User: The target is a cupin domain-containing protein, with this sequence: MSKPKPVRRLVTMDDERGTSRTVEDGPAPDVRTDPARPGFSSTLIWATDRSPARIANRLPAIGDTMAPPPGGSLCRIVALPPDRGRSFIMQKTCTLDFCIVLEGAVTLILDTEEVQLSAGDVVVQRGTRHSWSNRSDRICILAISSHDATEAAHA

The starting minibinder is: MRKLTPKVREVFEAFLEYMEYVAKNGLPFLEDDGEDYVRLYDALPPEEQKVFQELVDEWLDSR

The two are predicted to dock like this:
């Protein structure tokens, strides 16, 4: 189970006459894996470099990134393999994240509690310290949309 | 106490350095600096890649 399942990415755009069309349809090309976590993958779907997003008559070049650009956003599909309850390290980023469980089950670990999640569940993660642990016996698929954020009190 | 080749030791040490960096800074996984252990891992023959993964498992179990 060393190769990630491809994620189909369909991209639309209006043509020069304003007619909507599909301009890309295929496996999303930017997949990261982690040798420390066999079966883990993160597939980049799209990124924006500002809010509001810029929609132009040409497709933008989307760089290889693991964090949203300043003022922008990042959408990824993450595959989390079973980890036998050995969660990785706690993380905190200054982002507002919408995390959707697409397949399987996962435990969200916070400083104060652990929350069990399954397919169809949604997390609004407001820059909190957290970790994910897949304590089940099968892969978990998450969709994560991360939006660059600021904190109201920083000192 | 397993016997480690110099290259496997190098990959595992790079992994540990990246884990320490992330724990201290809270940064996203696999930032550019962290790619060093991924690149070093990719250069290992499959037999040594398996040893690296066993070391990570042992490290996770000991935490």
């Amino acid at each position: 189970m060393s190769k990630p399942k491809p994620v189909r990415r369909l991209v639309t755009m209006d043509d020069e006459r304003g007619t909507s069309r599909t301009v890309e349809d295929g496996p999303a090309p930017d997949v990261r894996t982690d040798p420390a976590r066999p079966g883990f993958s993160s597939t980049l779907i799209w990124a924006t470099d500002r809010s509001p997003a810029r929609i132009a008559n040409r497709l933008p070049a989307i760089g290889d990134t693991m964090a949203p650009p300043p003022g922008g956003s990042l959408c990824r599909i993450v595959a989390l393999p079973p980890d036998r309850g050995r969660s990785f390290i706690m993380q905190k980023t200054c982002t507002l994240d919408f995390c959707i469980v697409l397949e399987g089950a996962v435990t969200l670990i916070l400083d104060t509690e652990e929350v069990q999640l399954s397919a169809g569940d949604v997390v609004v993660q407001r820059g909190t310290r957290h970790s994910w642990s897949n304590r089940s016996d099968r892969i978990c698929i998450l969709a994560i949309s991360s939006h660059d954020a600021t904190e109201a009190a920083h000192a | 106490m397993r016997k480690l080749t110099p290259k496997v030791r190098e990959v595992f040490e790079a992994f540990l350095e990246y884990m320490e960096y992330v724990a201290k800074n809270g940064l996203p996984f696999l930032e550019d600096d962290g790619e060093d252990y991924v690149r070093l891992y990719d250069a290992l023959p499959p037999e040594e890649q398996k040893v690296f993964q066993e070391l990570v498992d042992e490290w996770l179990d000991s935490r």

Expert: All structures and outcomes here are computational predictions, and none has been confirmed by experiment.

User: What does A23→E's shorter counterpart, A23→D, do in helix 1 of the binder?

Expert: Predicted affinity stays about the same, so the starting design remains the template, the design on which new swaps are made. A23 only grazes target I89, and the aspartate only grazes target R129. The charges are complementary, but the short side chain forms no salt bridge.

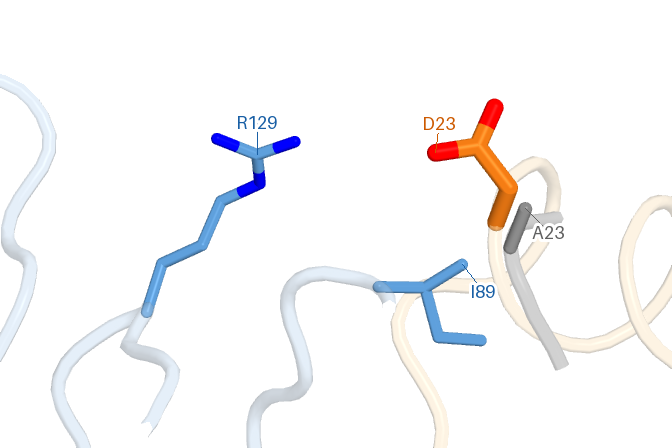
A23→D is shown near target I89 and R129, with the old side chain gray, the new one orange and target residues blue. In every panel, a dashed line is a polar contact in that particular model; the text goes by what most predictions agree on, which may be fewer bonds.

User: What about Y37→E, in helix 2?

Expert: This variant is predicted to bind more weakly, and Y37 stays. The tyrosine hydrogen-bonds to target D34 and rests against target P35, whereas with glutamate the binder cannot be placed reliably. A likely reason is that the swap removes a ring suited to proline and brings a negative charge toward an aspartate.

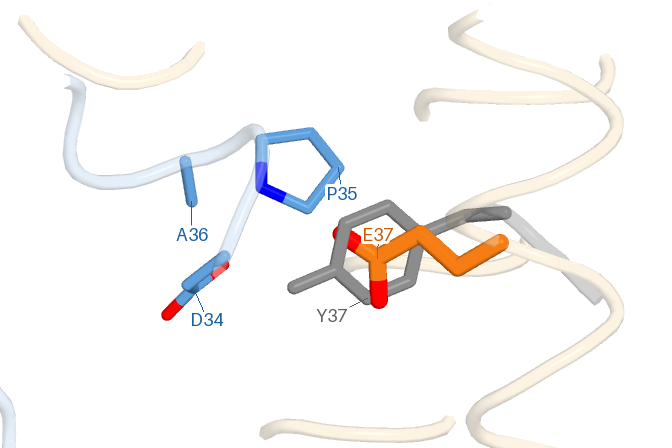
Y37→E is shown with target D34, P35 and A36.

User: And R63→F, at the binder's C-terminus?

Expert: Predicted affinity falls, so R63 is kept. The arginine brushes target S87, F88 and I89, while the phenylalanine finds no lasting partner. Elsewhere, binder G26 gains a backbone hydrogen bond with target K92, and binder Q53 loses its bond to the backbone of target P35. The cost may therefore be indirect.

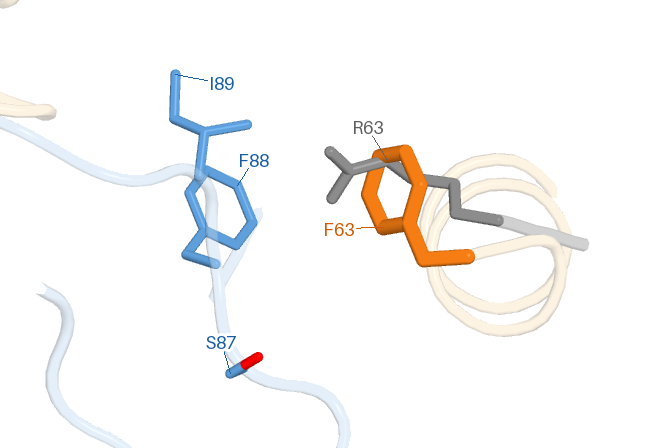
R63→F is shown beside target S87, F88 and I89.

User: How does Y41→L in helix 2 fare?

Expert: It is a predicted loss, and the template is unchanged. Y41 lies against target P35, and the leucine variant has no dependable binding pose. Leucine is hydrophobic too, so the proline may need the reach or flat face of an aromatic ring.

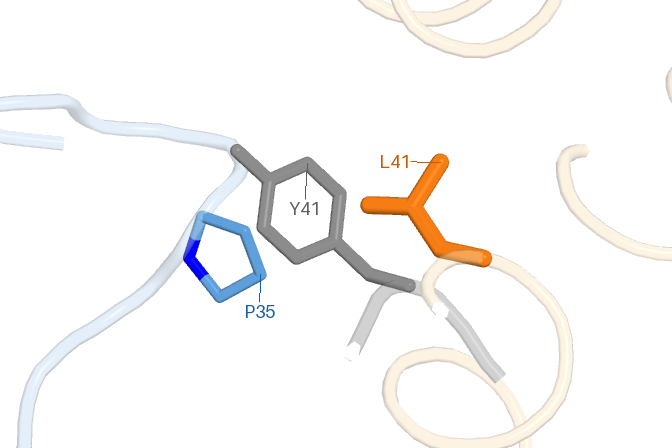
Y41→L is shown next to target P35.

User: What happens with A23→E?

Expert: The variant is predicted to bind more tightly and becomes the template. Where alanine hardly reaches target I89, glutamate packs against it. Its extra methylene may provide reach that aspartate lacks, which would point to length more than charge.

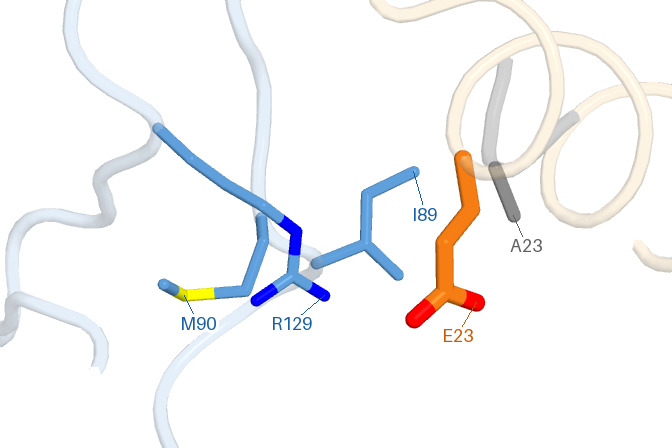
A23→E is shown with target I89, M90 and R129.

User: What does D57→E do in helix 3?

Expert: Predicted affinity holds level, so D57 stays. The aspartate has a salt bridge and a backbone hydrogen bond with target R86. Glutamate gives up that hydrogen bond but bridges to both target R84 and R86, while binder F29 gains contact with target R37. Either acid seems to suit this positive patch.

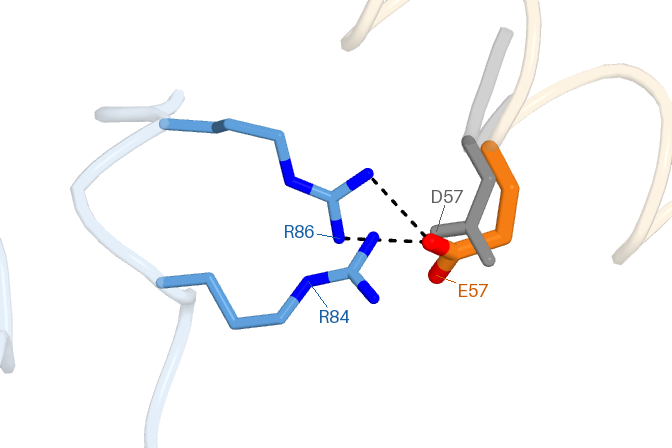
D57→E is shown with target R84 and R86.

User: How about Y37→K/Q53→G/L60→K, across helices 2 and 3?

Expert: Predicted affinity falls sharply, and none of these swaps is kept. In the template, Y37 engages target D34 and P35, Q53 bonds to the target P35 backbone and touches target P38, and L60 lies against target R86 and F88. The variant has no trustworthy pose. Lost packing, lysines near target arginines and a helix loosened by glycine could all contribute, but their shares cannot be separated.

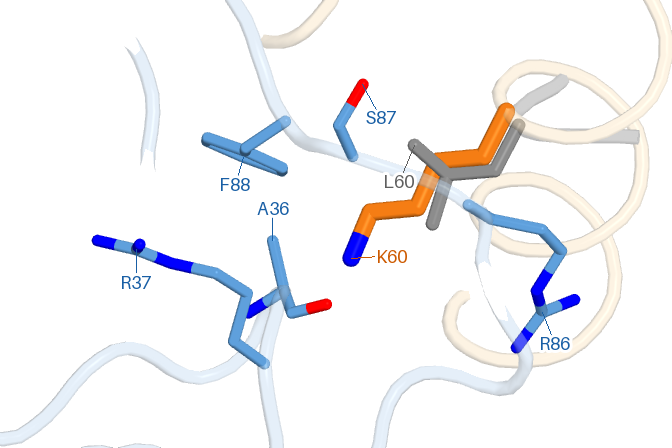
L60→K is shown with the variant laid onto the template's pose, near target R37, R86 and F88.

User: And V38→T/Y41→F/F52→W, in the same helices?

Expert: Together they give a predicted gain and form the new template. Before and after, all three positions pack against target P35, with position 52 also meeting target A36. Binder Y37 adds contact with target A36 and binder D61 adds a salt bridge to target R84, while binder E23 loses its packing on target I89. The fit around the proline may be better, though no single swap can take the credit. Unlike leucine, phenylalanine preserves the ring at 41.

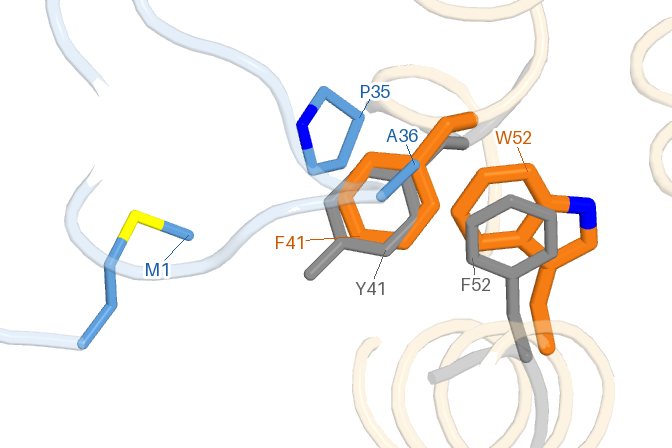
F52→W and Y41→F are shown with target M1, P35 and A36.

User: What comes of G34→F, in the binder loop before helix 2?

Expert: There is no real change in predicted affinity, and G34 remains. Neither residue keeps a steady contact with the target, so the added ring apparently has nothing to bury itself against.

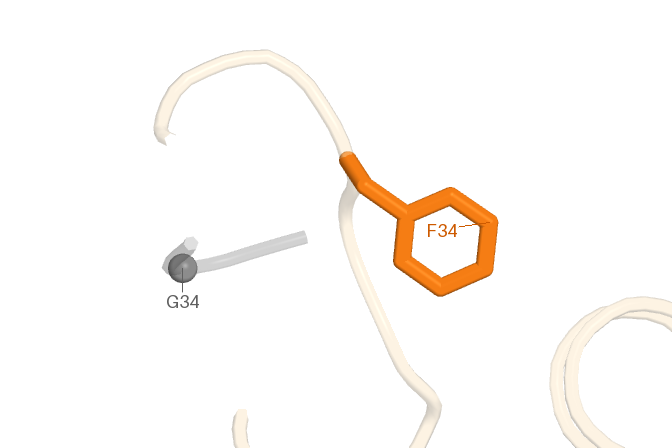
G34→F is shown with the old binder laid onto the new pose and no target residue close enough to draw.

User: What about T38→S?

Expert: It is predicted to bind about as tightly, so T38 stays. Serine still touches target P35, suggesting that the threonine methyl is dispensable. The pose shifts: binder E23 meets target I89, binder D33 meets target R32, and binder F29 makes a backbone hydrogen bond with target Q91. These additions bring no net predicted benefit.

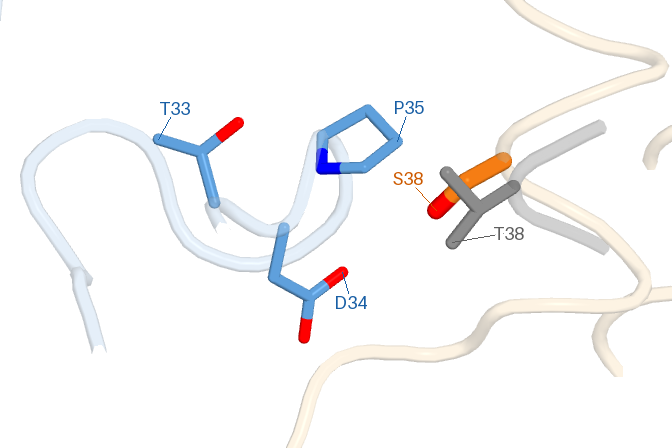
T38→S is shown with target T33, D34 and P35.

User: How does Q53→L in helix 3 turn out?

Expert: The variant is predicted to bind more weakly and is set aside. Glutamine hydrogen-bonds to the backbone of target P35, while leucine has no polar group and only skims that residue. Binder D57 also loses its backbone hydrogen bond with target R86. This position seems to need a polar partner for the target's main chain.

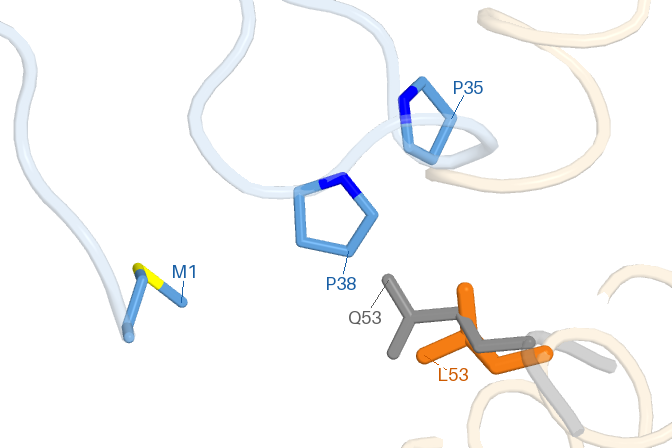
Q53→L is shown with target M1, P35 and P38.

User: And F29→M, in the binder loop?

Expert: Predicted affinity is essentially unchanged, and F29 stays. The ring packs against target D34, R37 and F88, while methionine lies against target F88, I89 and Q91. The flexible chain appears to trade one patch for another of similar value.

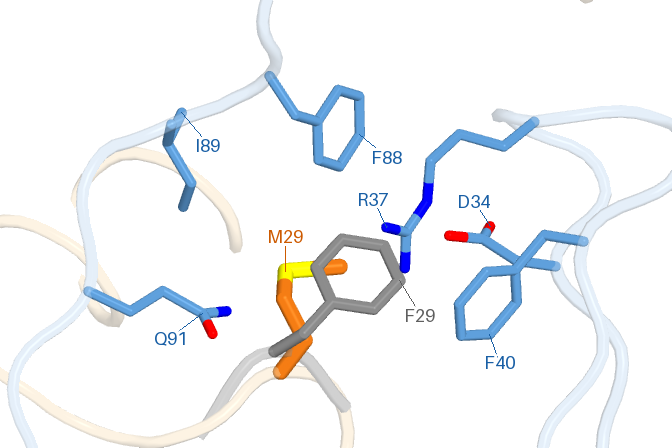
F29→M is shown among target D34, R37, F88, I89 and Q91.

User: What does the reversal E23→A do?

Expert: It makes little difference to predicted affinity, so the template keeps E23. Here the glutamate only brushes target M90 and R129, and alanine has no steady contact. Binder E31 gains packing on target M66, while binder F15 loses it on target F88. The earlier advantage of glutamate may depend on its contact with target I89, which this template lacks.

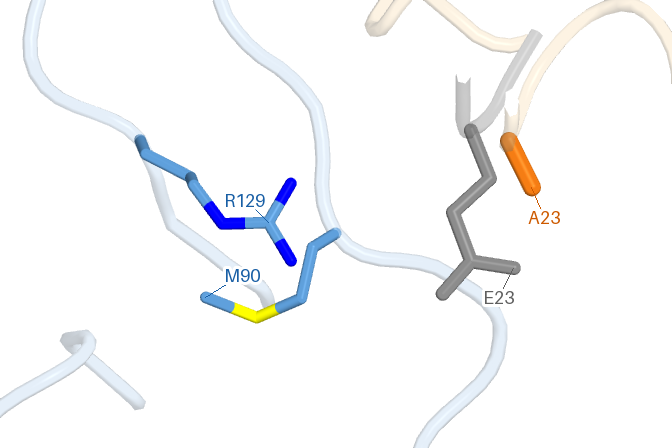
E23→A is shown near target M90 and R129.

User: What about F15→V/E23→I/T38→K, across helices 1 and 2?

Expert: That is a large predicted loss, and the template stands. F15 normally packs against target A36 and F88, E23 grazes target M90 and R129, and T38 touches target P35. With the swaps, the binder's placement becomes uncertain. Shrinking F15 could leave a gap at the interface or in the binder's core, but this variant does not isolate that swap.

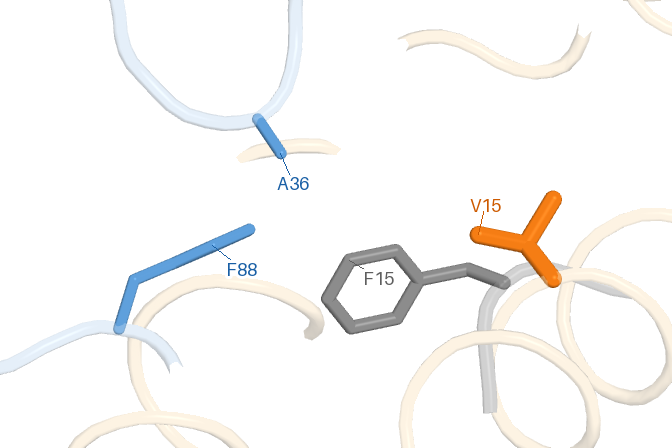
F15→V is shown with the variant laid onto the template's pose, beside target A36 and F88.

User: How does L30→Q in the loop fare?

Expert: Predicted binding is about the same, and L30 is retained. Leucine lightly touches target T33 and M66, whereas glutamine settles against target T65. The leucine seems too loosely engaged for its hydrophobicity to matter much.

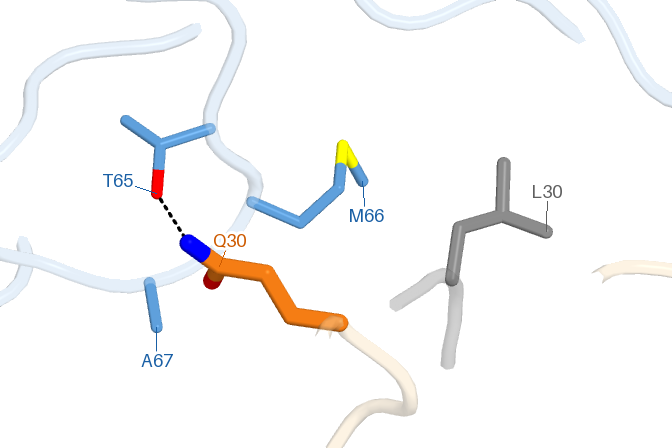
L30→Q is shown with the old binder laid onto the new pose, near target T65, M66 and A67.

User: And T38→R?

Expert: Predicted affinity holds steady, so T38 stays. Arginine packs against target P35 as threonine does, and binder E23 regains contact with target I89. With both serine and arginine tolerated, this position looks permissive. That hints that lysine at 38 is not the main cause of the predicted loss with F15→V/E23→I/T38→K.

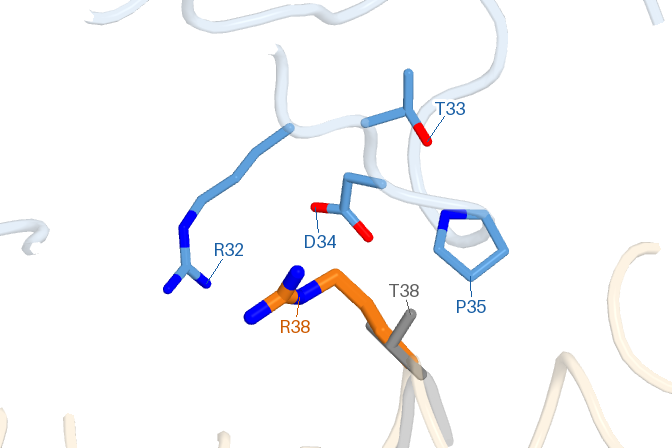
T38→R is shown with target R32, T33, D34 and P35.

User: What does F29→W do?

Expert: Predicted affinity rises, and this variant becomes the template. Phenylalanine packs against target D34, R37 and F88. Tryptophan packs against target R37, S87 and I89, hydrogen-bonds to target D34 and makes a backbone hydrogen bond with target R37. Binder P28 gains contact with target Q91, although binder F15, M19 and R63 lose their contacts with target F88. The indole probably helps by combining a broad surface with a side-chain hydrogen-bond donor, which neither phenylalanine nor methionine offers.

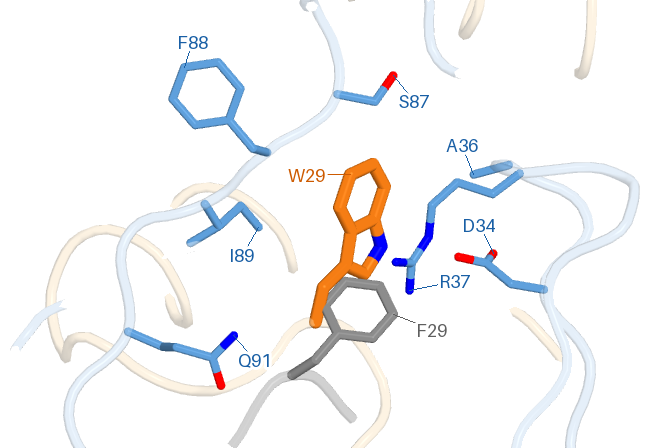
F29→W is shown among target D34, R37, S87, F88 and I89.

User: Which design comes out best overall?

Expert: The best carries A23→E/F29→W/V38→T/Y41→F/F52→W. It is predicted to bind far more tightly than the starting design, and its interface is modelled with confidence.

Its sequence is: MRKLTPKVREVFEAFLEYMEYVEKNGLPWLEDDGEDYTRLFDALPPEEQKVWQELVDEWLDSR

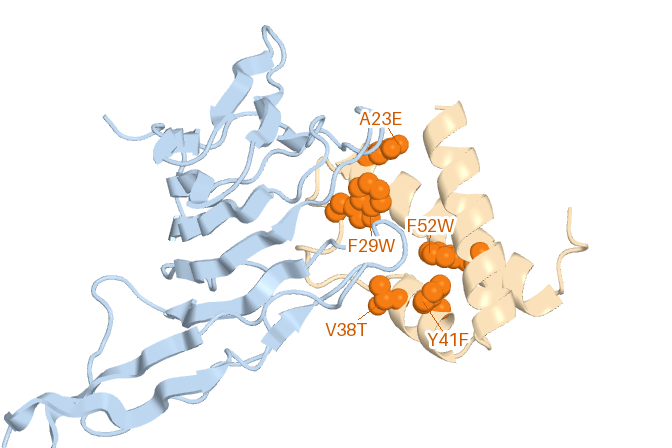
The whole final complex is shown with the target pale blue, the binder pale orange and the side chains that differ from the start as orange spheres.

User: What does this target want from a binder?

Expert: The predictions favor aromatic side chains around the target loop from D34 to R37. Binder Y37, F41 and W52 surround target P35, while binder F15 and V56 cover target A36. At binder positions 29 and 37, the favored rings can also hydrogen-bond to target D34, and at 53 a glutamine bonds to the target backbone.

Nearby, target R84 and R86 pair with acids at binder 57 and 61, with either acid serving at 57, and binder L60 packs against target R86. Binder M19, E23 and W29 cover target I89, although the predicted benefit of E23 depends on its surroundings. Binder E31 and D36 add salt bridges to target R76 and R32, which no swap tests.

The predictions disfavor replacing the rings at binder 37 and 41 with the non-aromatic side chains tried, putting leucine at 53, or putting phenylalanine at 63. The largest predicted losses come from combined swaps that remove an interface ring and introduce lysine. Binder positions 30, 34 and 38 tolerate the single swaps tried, with no predicted gain.